# A nanobody against a Moraxella equi PIN domain

The target is a PIN domain from Moraxella equi, possibly one part of a larger protein. The binding site spans a mostly helical surface and the loop at the target's C-terminus.

Target sequence: MMASYLLDTHTLLWWWVCPSSLSANARAQIANKDNQIFISLINLWELGIKYQKGKLPIAQKAVEWFEILAKEDGFVILSTKLIHARTASSYQQAHSDPFDRMLVAQAECERLILSRPYQTLLTKQKTILVQCKL

Starting nanobody (VHH): QVQLAESGGGLVQPGGSLRLSCSASGGTLLGGSMGWYRQAPGKQRELVASILLLDPDITNYADSVKGRFTISRDNVEKRVYLEMNNLKPEDTAVYYCNADTGRGNYWGQGTQVTVSS

Predicted complex (target, then binder):
Amino acid sequence: MMASYLLDTHTLLWWWVCPSSLSANARAQIANKDNQIFISLINLWELGIKYQKGKLPIAQKAVEWFEILAKEDGFVILSTKLIHARTASSYQQAHSDPFDRMLVAQAECERLILSRPYQTLLTKQKTILVQCKL
Amino acid sequence: QVQLAESGGGLVQPGGSLRLSCSASGGTLLGGSMGWYRQAPGKQRELVASILLLDPDITNYADSVKGRFTISRDNVEKRVYLEMNNLKPEDTAVYYCNADTGRGNYWGQGTQVTVSS
């Protein structure tokens, strides 16, 4: 059975930079050719901002070669749509990183399984999320 | 499919030096890590050194080789090197090149390093 995943930013970074930091299950699911893997321009934006702020120097090549790395892996890059932004803005506002809000919205709107290491506060009031433990 | 080939092994006296080389063919290695493992007779294969392909300033070394061995990468020839200095009899082993990518672990056939008088 094919599954369609949207990778969160930490999973994507480790996949490209240091796959040994991912669990064996996460690597197996992403490597499985029967699964379709999506990544987001929001991933790129988050990596870029954190790299520029000096908080994530290991992300330099992931940012610079984002498209080439995606093509090499056969990942589909999601564009940002109006519905993604509208949906993200409707979630509970007391918390949540804006990057996480957009990724959750994209996964919901596009019917994708979001790869996340933990549940976020985005699930408590507004949205039922499909969560993949990696 | 990625194939790894080692070279540079041999016999050397204690205190001597060797340079191992690993080349990759049959595919592109953009991300993940490359490194060297070794296996002495009767022992388990152990990590010697590794280098991240997307950030080659990040390296890792076994404690037993720190300060003596240096891993590096040559982007032009797509090779990874292990400079081994001040070699000791305990370094005698078969040395294997490894590439650890998200899609798989790839291994070379190994090259023998023997440190003996």
């Amino acid at each position: 059975m094919m599954a369609s995943y949207l990778l969160d930013t930490h999973t994507l970074l480790w996949w490209w930079v240091c796959p040994s930091s991912l669990s064996a299950n996460a690597r197996a699911q992403i490597a499985n050719k029967d699964n379709q893997i999506f990544i987001s321009l929001i991933n790129l934006w988050e990596l870029g901002i954190k790299y520029q702020k000096g908080k994530l120097p290991i992300a330099q090549k992931a940012v610079e070669w984002f498209e080439i790395l995606a093509k090499e892996d056969g990942f589909v890059i999601l564009s940002t749509k109006l519905i993604h932004a509208r949906t993200a803005s409707s979630y509970q506002q007391a918390h949540s990183d804006p990057f996480d809000r957009m990724l959750v919205a994209q996964a919901e709107c596009e019917r994708l399984i979001l790869s996340r290491p933990y549940q976020t506060l985005l699930t408590k009031q507004k949205t039922i999320l499909v969560q993949c433990k990696l | 499919q990625v194939q790894l080939a080692e070279s540079g092994g041999g016999l050397v006296q204690p205190g001597g030096s060797l340079r191992l080389s690993c080349s990759a063919s049959g595919g592109t290695l953009l991300g993940g890590s490359m490194g060297w493992y070794r296996q002495a007779p009767g022992k388990q294969r152990e990590l010697v050194a590794s280098i991240l392909l997307l950030d080659p300033d990040i390296t890792n070394y076994a404690d037993s080789v720190k300060g003596r061995f240096t891993i590096s990468r040559d982007n032009v020839e797509k090779r990874v090197y292990l400079e081994m200095n001040n070699l000791k009899p305990e370094d005698t082993a078969v040395y294997y090149c490894n590439a650890d990518t998200g899609r798989g672990n790839y291994w070379g056939q190994g090259t023998q390093v023997t440190v003996s008088s």

All structures and binding effects described here are computed, and none has been measured. Numbering runs sequentially along each chain, without an antibody numbering scheme. Every substitution is made in the binder, and each variant is built on and compared with the incumbent, the best design so far.

## CDR3 and CDR1 against the helices

Relative to the starting design, is the Gly102Ile variant predicted to be a tighter or a looser binder?

Result: Far looser, with no reliable pose. In CDR3, Gly102 only grazes the target's Trp15, Pro19, Arg27 and Ala31. Such light contact may conceal a tight fit, with no room for a branched side chain.

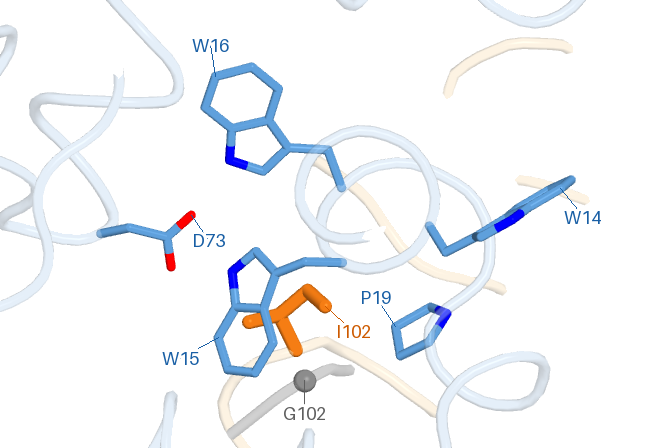
Gly102Ile is overlaid on the earlier pose near target Trp15, Pro19 and Asp73, with the old side chain gray, the new one orange and target residues blue. The close-ups each come from a single predicted structure, whose polar contacts are dashed; only those that persist from model to model count as bonds in the text.

What do Gly31Ala and Ser33Val together do to predicted affinity?

Result: They raise it, and this variant becomes the incumbent. In CDR1, Ala31 rests against target Trp16, which glycine only brushed, and Val33 meets target Leu134, where serine had no lasting partner. Binder Ser50 gains a hydrogen bond to the target's Lys133 backbone, while Leu30 and Leu54 give up some packing. Small nonpolar groups plausibly suit these hydrophobic neighbors, though neither substitution can be credited alone.

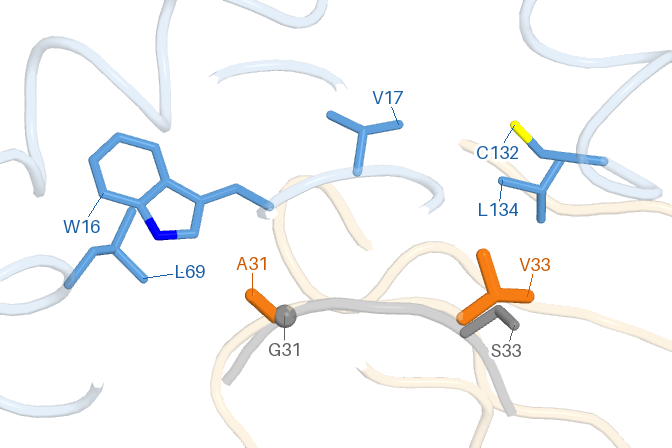
Gly31Ala and Ser33Val are shown with target Trp16, Val17 and Leu134.

How do Val33Glu and Thr101Gly affect modelled binding?

Result: They impair it. Glu33 leaves target Leu134 to lie against Cys18 and Pro19 and hydrogen-bond to Ser20. In CDR3, Gly101 lacks threonine's backbone hydrogen bond to target Arg27, and the binder's Ser50 bond also disappears. The new contacts apparently do not repay these losses, but either substitution could be responsible.

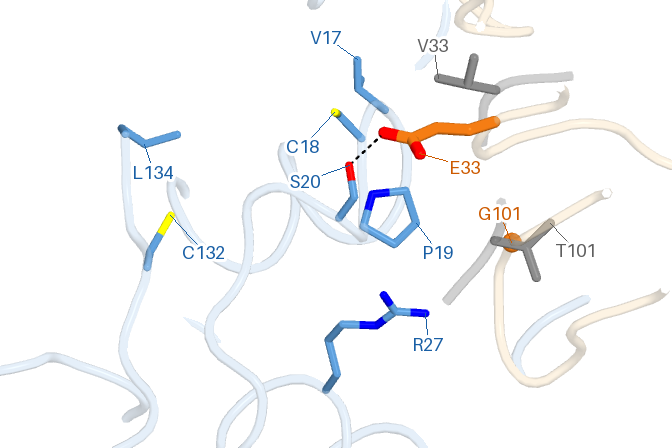
Val33Glu and Thr101Gly are shown with target Cys18, Pro19, Ser20, Arg27 and Leu134.

Is Arg103Gly expected to bind more tightly or more loosely than the incumbent?

Result: Neither; predicted affinity is about the same, and the incumbent stays. Arg103 lies against target Trp15, hydrogen-bonds to the target backbone at Ala31 and Asp73, and forms a salt bridge with Asp73. Glycine keeps none of this, although binder Thr28 gains a hydrogen bond to target Glu72. Perhaps arginine's interactions barely cover the cost of immobilizing it and stripping away its water.

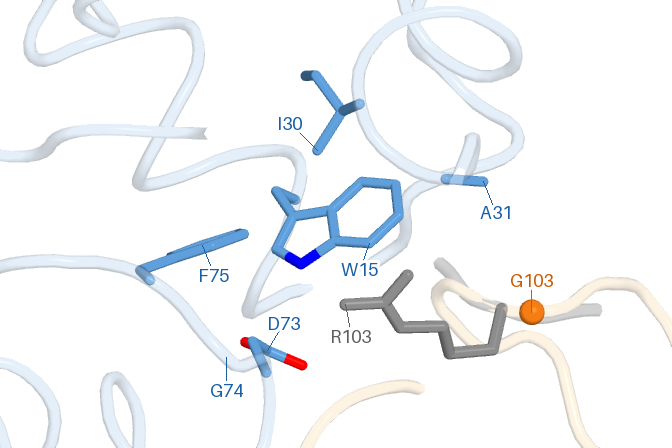
Arg103Gly is shown with target Trp15, Ala31 and Asp73.

What does Gly32Trp do to computed affinity?

Result: It reduces it sharply, leaving no dependable pose. Gly32 in CDR1 makes a backbone-to-backbone hydrogen bond with target Trp16. That requires the chains to approach closely, and a bulky indole probably forces them apart.

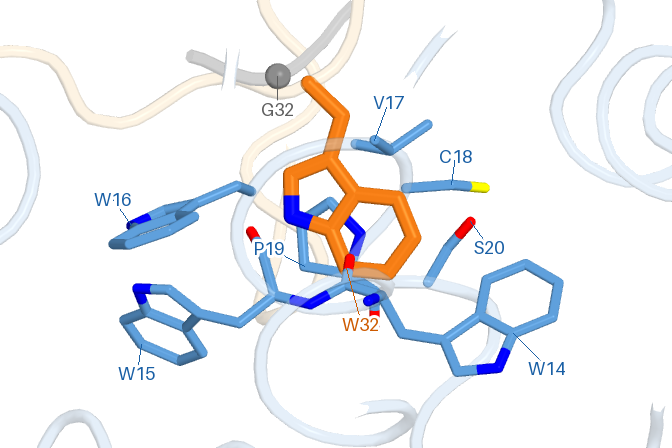
Gly32Trp is overlaid on the earlier pose beside target Trp15, Trp16 and Val17.

## CDR2 and the neighboring loops

How does predicted binding respond to Val33Phe with Ile51Arg?

Result: It suffers greatly, and no convincing pose emerges. Val33 sits against target Leu134, which Ile51 in CDR2 only skims. Phenylalanine may be too large here, or arginine may disturb a position that often faces the nanobody's core. The pairing leaves the cause open.

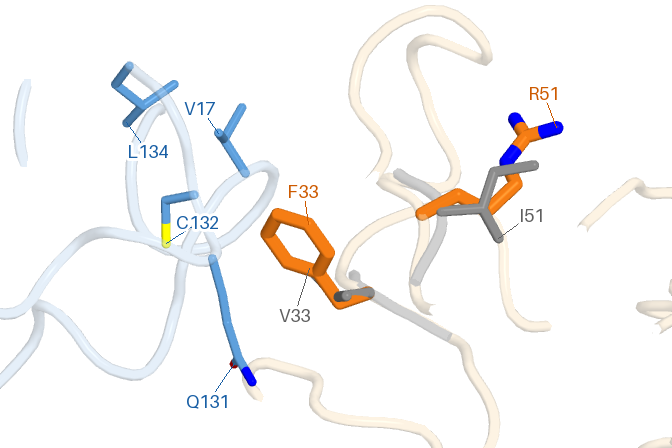
Val33Phe and Ile51Arg are shown with target Val17, Cys132 and Leu134.

Does Leu54Tyr give a tighter or a looser binder in the model?

Result: Looser. Leu54 in CDR2 contacts target Lys61 and Ala62. Tyrosine keeps these, reaches the target's Trp16, Val17, Ile58 and Leu69, and hydrogen-bonds to the backbone of Ile58 and Ala62. The richer contacts do not explain the decline, though the ring may fit this largely nonpolar patch less comfortably than leucine.

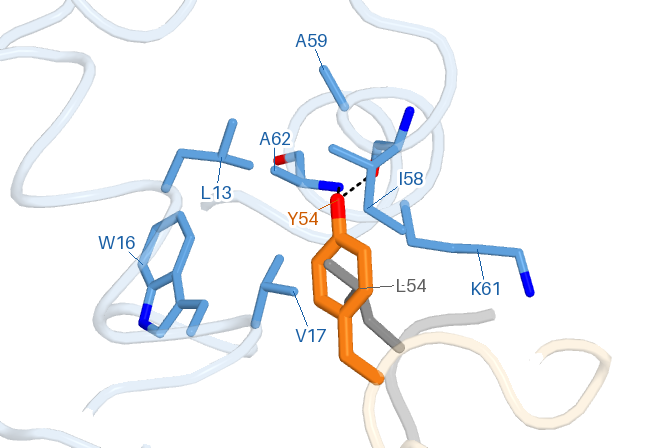
Leu54Tyr is shown with target Trp16, Val17, Ile58, Lys61 and Ala62.

What happens to predicted affinity with Leu54Glu and Asp100Ile?

Result: It falls steeply, with no trustworthy pose. Glutamate puts a charge where leucine lay against target Lys61 and Ala62, while isoleucine removes the salt bridge from Asp100 in CDR3 to target Arg27. Either mismatch could be costly, and this variant cannot separate them.

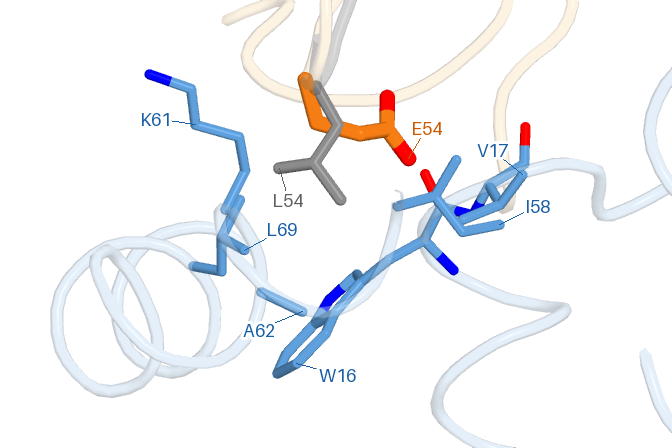
Leu54Glu is overlaid on the earlier pose among target Trp16, Lys61, Ala62 and Leu69.

What does Asp55Glu do to modelled binding?

Result: It leaves binding essentially unchanged, so Asp55 stays. This CDR2 aspartate only brushes target Lys61, and glutamate only brushes target Ile58. Nearby contacts reshuffle: binder Leu47 picks up target Leu134 as Leu52 loses it. A peripheral position seems to tolerate either acid.

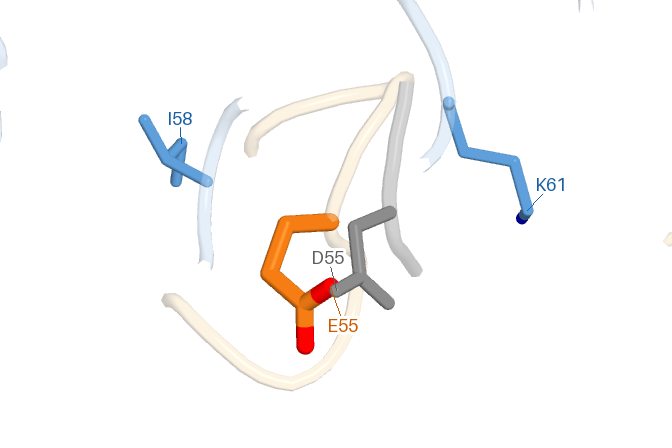
Asp55Glu is shown with target Ile58 and Lys61.

With Gly32Tyr and Arg103His, is the predicted binding tighter or looser?

Result: Much looser, without a reliable pose. Tyrosine adds a ring at the close backbone contact with target Trp16, and histidine replaces the arginine paired with target Asp73. Since Arg103 could be removed harmlessly and tryptophan alone at position 32 abolished the pose, tyrosine is the likelier cause, though histidine is not tested alone.

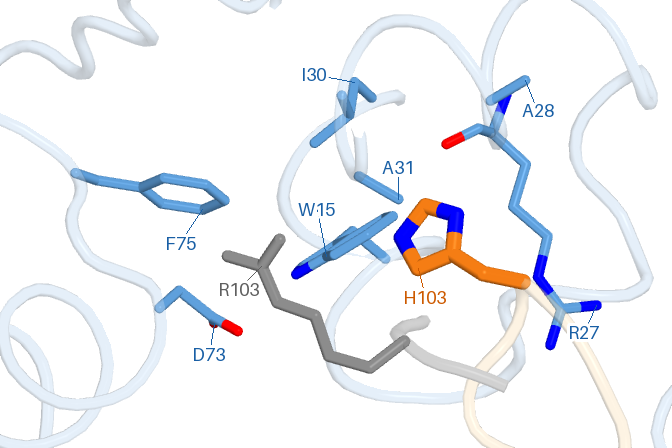
Arg103His is overlaid on the earlier pose near target Trp15, Ala31 and Asp73.

What does Leu52Gln do to expected affinity?

Result: It raises it, giving a new incumbent. Leu52 in CDR2 lies against target Val17 and Leu134. Glutamine keeps the Val17 contact, adds target Ile58, and hydrogen-bonds to the Val17 backbone. Its amide probably satisfies a polar group that leucine cannot.

The surroundings adjust too. Binder Ser50 moves its hydrogen bond from the target's Lys133 backbone to that of Gln131, framework Leu47 meets target Val130, and binder Ile58 meets Lys133. Val33 loses target Leu134, and Leu54 loses target Lys61.

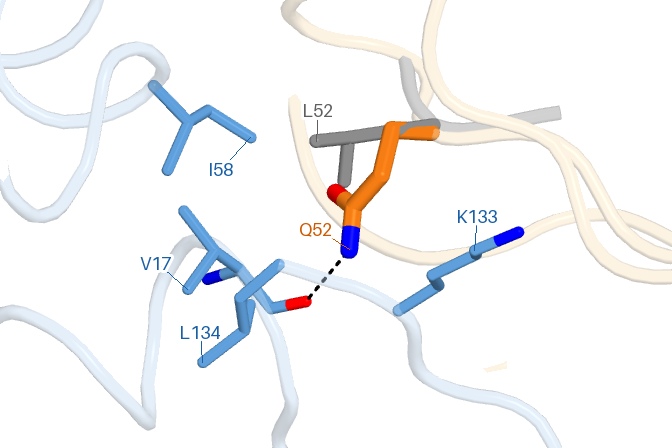
Leu52Gln is shown with target Val17, Ile58, Lys133 and Leu134.

How do Thr28Ser and Gly104Arg affect computed binding?

Result: They impair it severely, and the binder shifts position. Ser28 in CDR1 retains little of threonine's packing against target Glu72. In CDR3, Gly104 just reaches target Arg27, whereas arginine finds no stable partner. The hydrogen bonds from binder Ser50 and Gln52 are lost. A missing methyl group or repulsion from Arg27 could contribute, but neither is isolated.

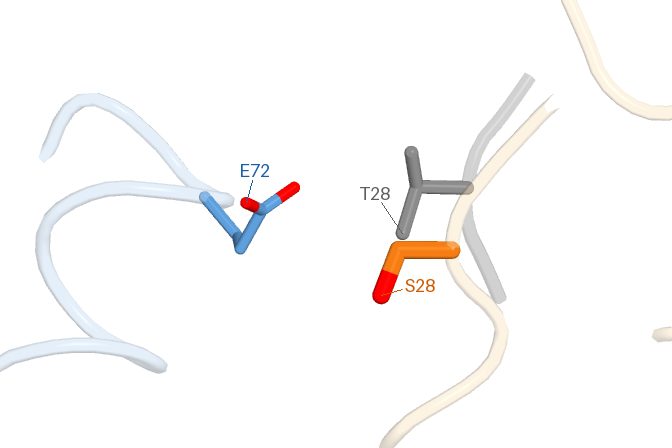
Thr28Ser is shown with target Glu72.

Is Leu54Ile predicted to be tighter or looser than the incumbent?

Result: Looser. Leu54 now nestles against target Ile58 and Leu69. Isoleucine keeps both and adds target Val17, Lys61 and Ala62. As with tyrosine, broader contact does not account for the outcome, which suggests that leucine's particular shape matters.

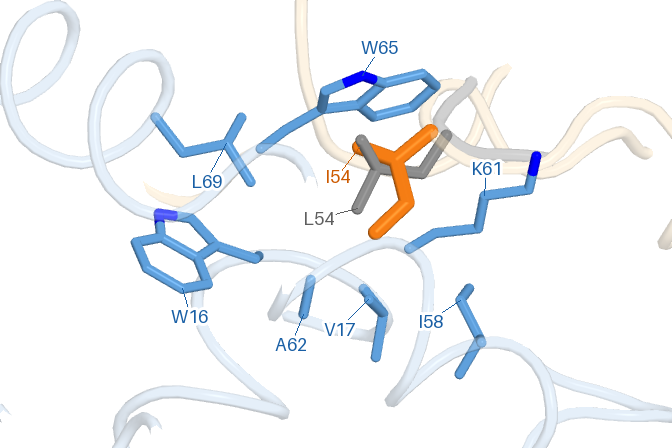
Leu54Ile is shown with target Val17, Ile58, Lys61, Ala62 and Leu69.

## CDR3 around the target's Arg27

What does Gly104Tyr do to predicted affinity?

Result: It reduces it. Tyrosine exchanges glycine's faint contact with target Arg27 for a hydrogen bond to target Lys33. Despite some new packing elsewhere, binder Thr28, Leu47 and Ser50 lose their contacts with target Glu72, Val130 and Gln131, respectively. The arginine variant also lost the Leu47 and Ser50 contacts, so a large residue here may unsettle the wider interface.

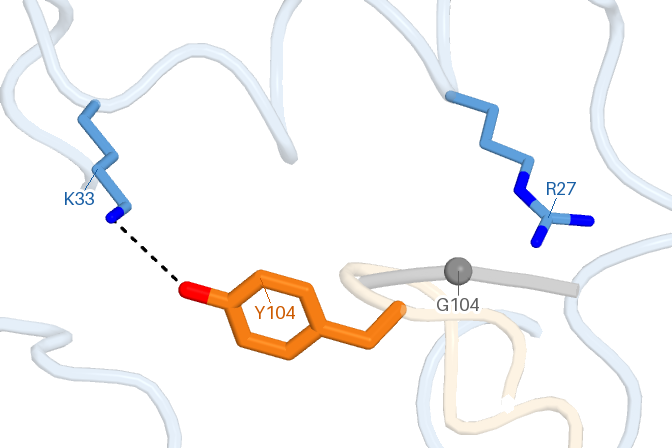
Gly104Tyr is shown with target Arg27 and Lys33.

How does Thr101Ser affect binding in the model?

Result: It leaves it about the same, and threonine is retained. Both residues hydrogen-bond to target Arg27 through their backbone, so threonine's methyl group seems to matter little.

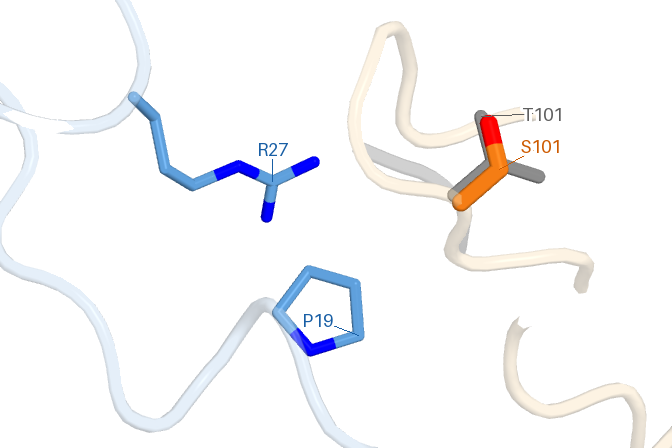
Thr101Ser is shown with target Pro19 and Arg27.

Should we expect a tighter or a looser binder from Gly102Val?

Result: Far looser by prediction, with no credible pose. In this incumbent, the Gly102 backbone hydrogen-bonds to target Arg27. Valine fares as isoleucine did, suggesting that the loop needs either the space or the backbone angles that glycine allows.

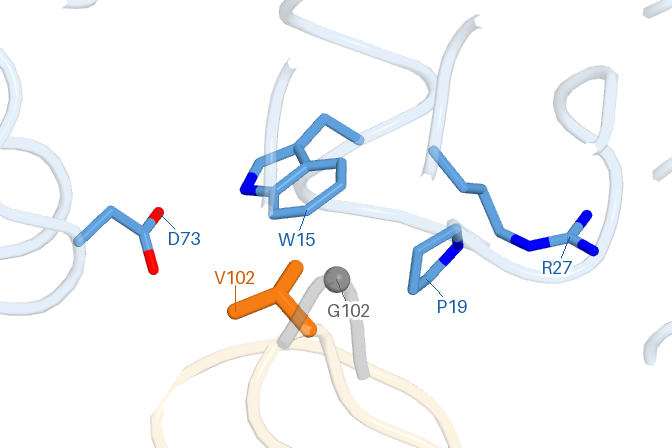
Gly102Val is overlaid near target Trp15, Pro19, Arg27 and Asp73.

What do Thr101Gly and Asn105Asp do to computed affinity?

Result: They reduce it greatly, and no dependable pose is found. Thr101 supplies a backbone hydrogen bond to target Arg27, which Asn105 only grazes. An aspartate might seem attractive near arginine, but it does not rescue this variant. Both variants containing Gly101 decline, hinting at an overly flexible loop, although each carries another substitution.

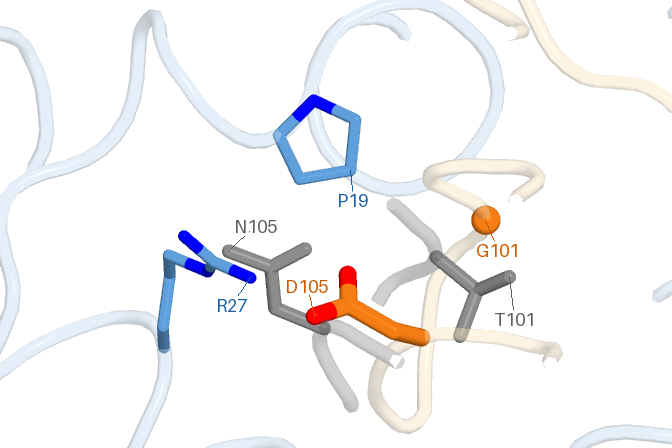
Thr101Gly and Asn105Asp are shown with target Pro19 and Arg27.

## The whole interface

The best design carries Gly31Ala, Ser33Val and Leu52Gln. It is predicted to bind far better than the starting nanobody, with moderate confidence in the modelled interface.

Final sequence: QVQLAESGGGLVQPGGSLRLSCSASGGTLLAGVMGWYRQAPGKQRELVASIQLLDPDITNYADSVKGRFTISRDNVEKRVYLEMNNLKPEDTAVYYCNADTGRGNYWGQGTQVTVSS

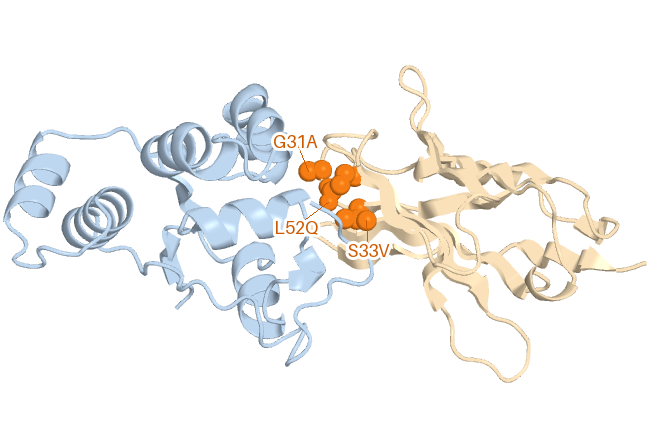
The final complex is shown with the target pale blue, the binder pale orange and the side chains that differ from the start as orange spheres.

So what does this target want from a binder? Around its Trp16, the predictions favor a close approach by CDR1, with a small nonpolar Ala31 and with Gly32 bonding backbone to backbone. Binder Thr28 and Leu30 cover target Glu72 and Leu69. Val33 arrived with Ala31 but later loses its contact, so its own value is uncertain.

In CDR2, the predictions favor glutamine at 52, which both packs against target Val17 and bonds to its backbone, and leucine at 54, against target Ile58 and Leu69. The target's C-terminal stretch is held by binder Tyr37, Leu47, Ser50, Ile58, Thr59 and Asn60 through packing and hydrogen bonds, though these positions are untested.

At target Arg27, the favored CDR3 keeps the Asp100 salt bridge and the backbone bonds from positions 101 and 102, with threonine or serine at 101 and glycine at 102 and 104. Arg103 appears dispensable despite its contacts, and either acid serves at 55.

The predictions argue against aromatic rings at 32, branched side chains at 102, bulk at 104, and tyrosine or isoleucine at 54. Throughout, they favor side chains that fit while preserving the surrounding contacts over those that simply touch more of the target.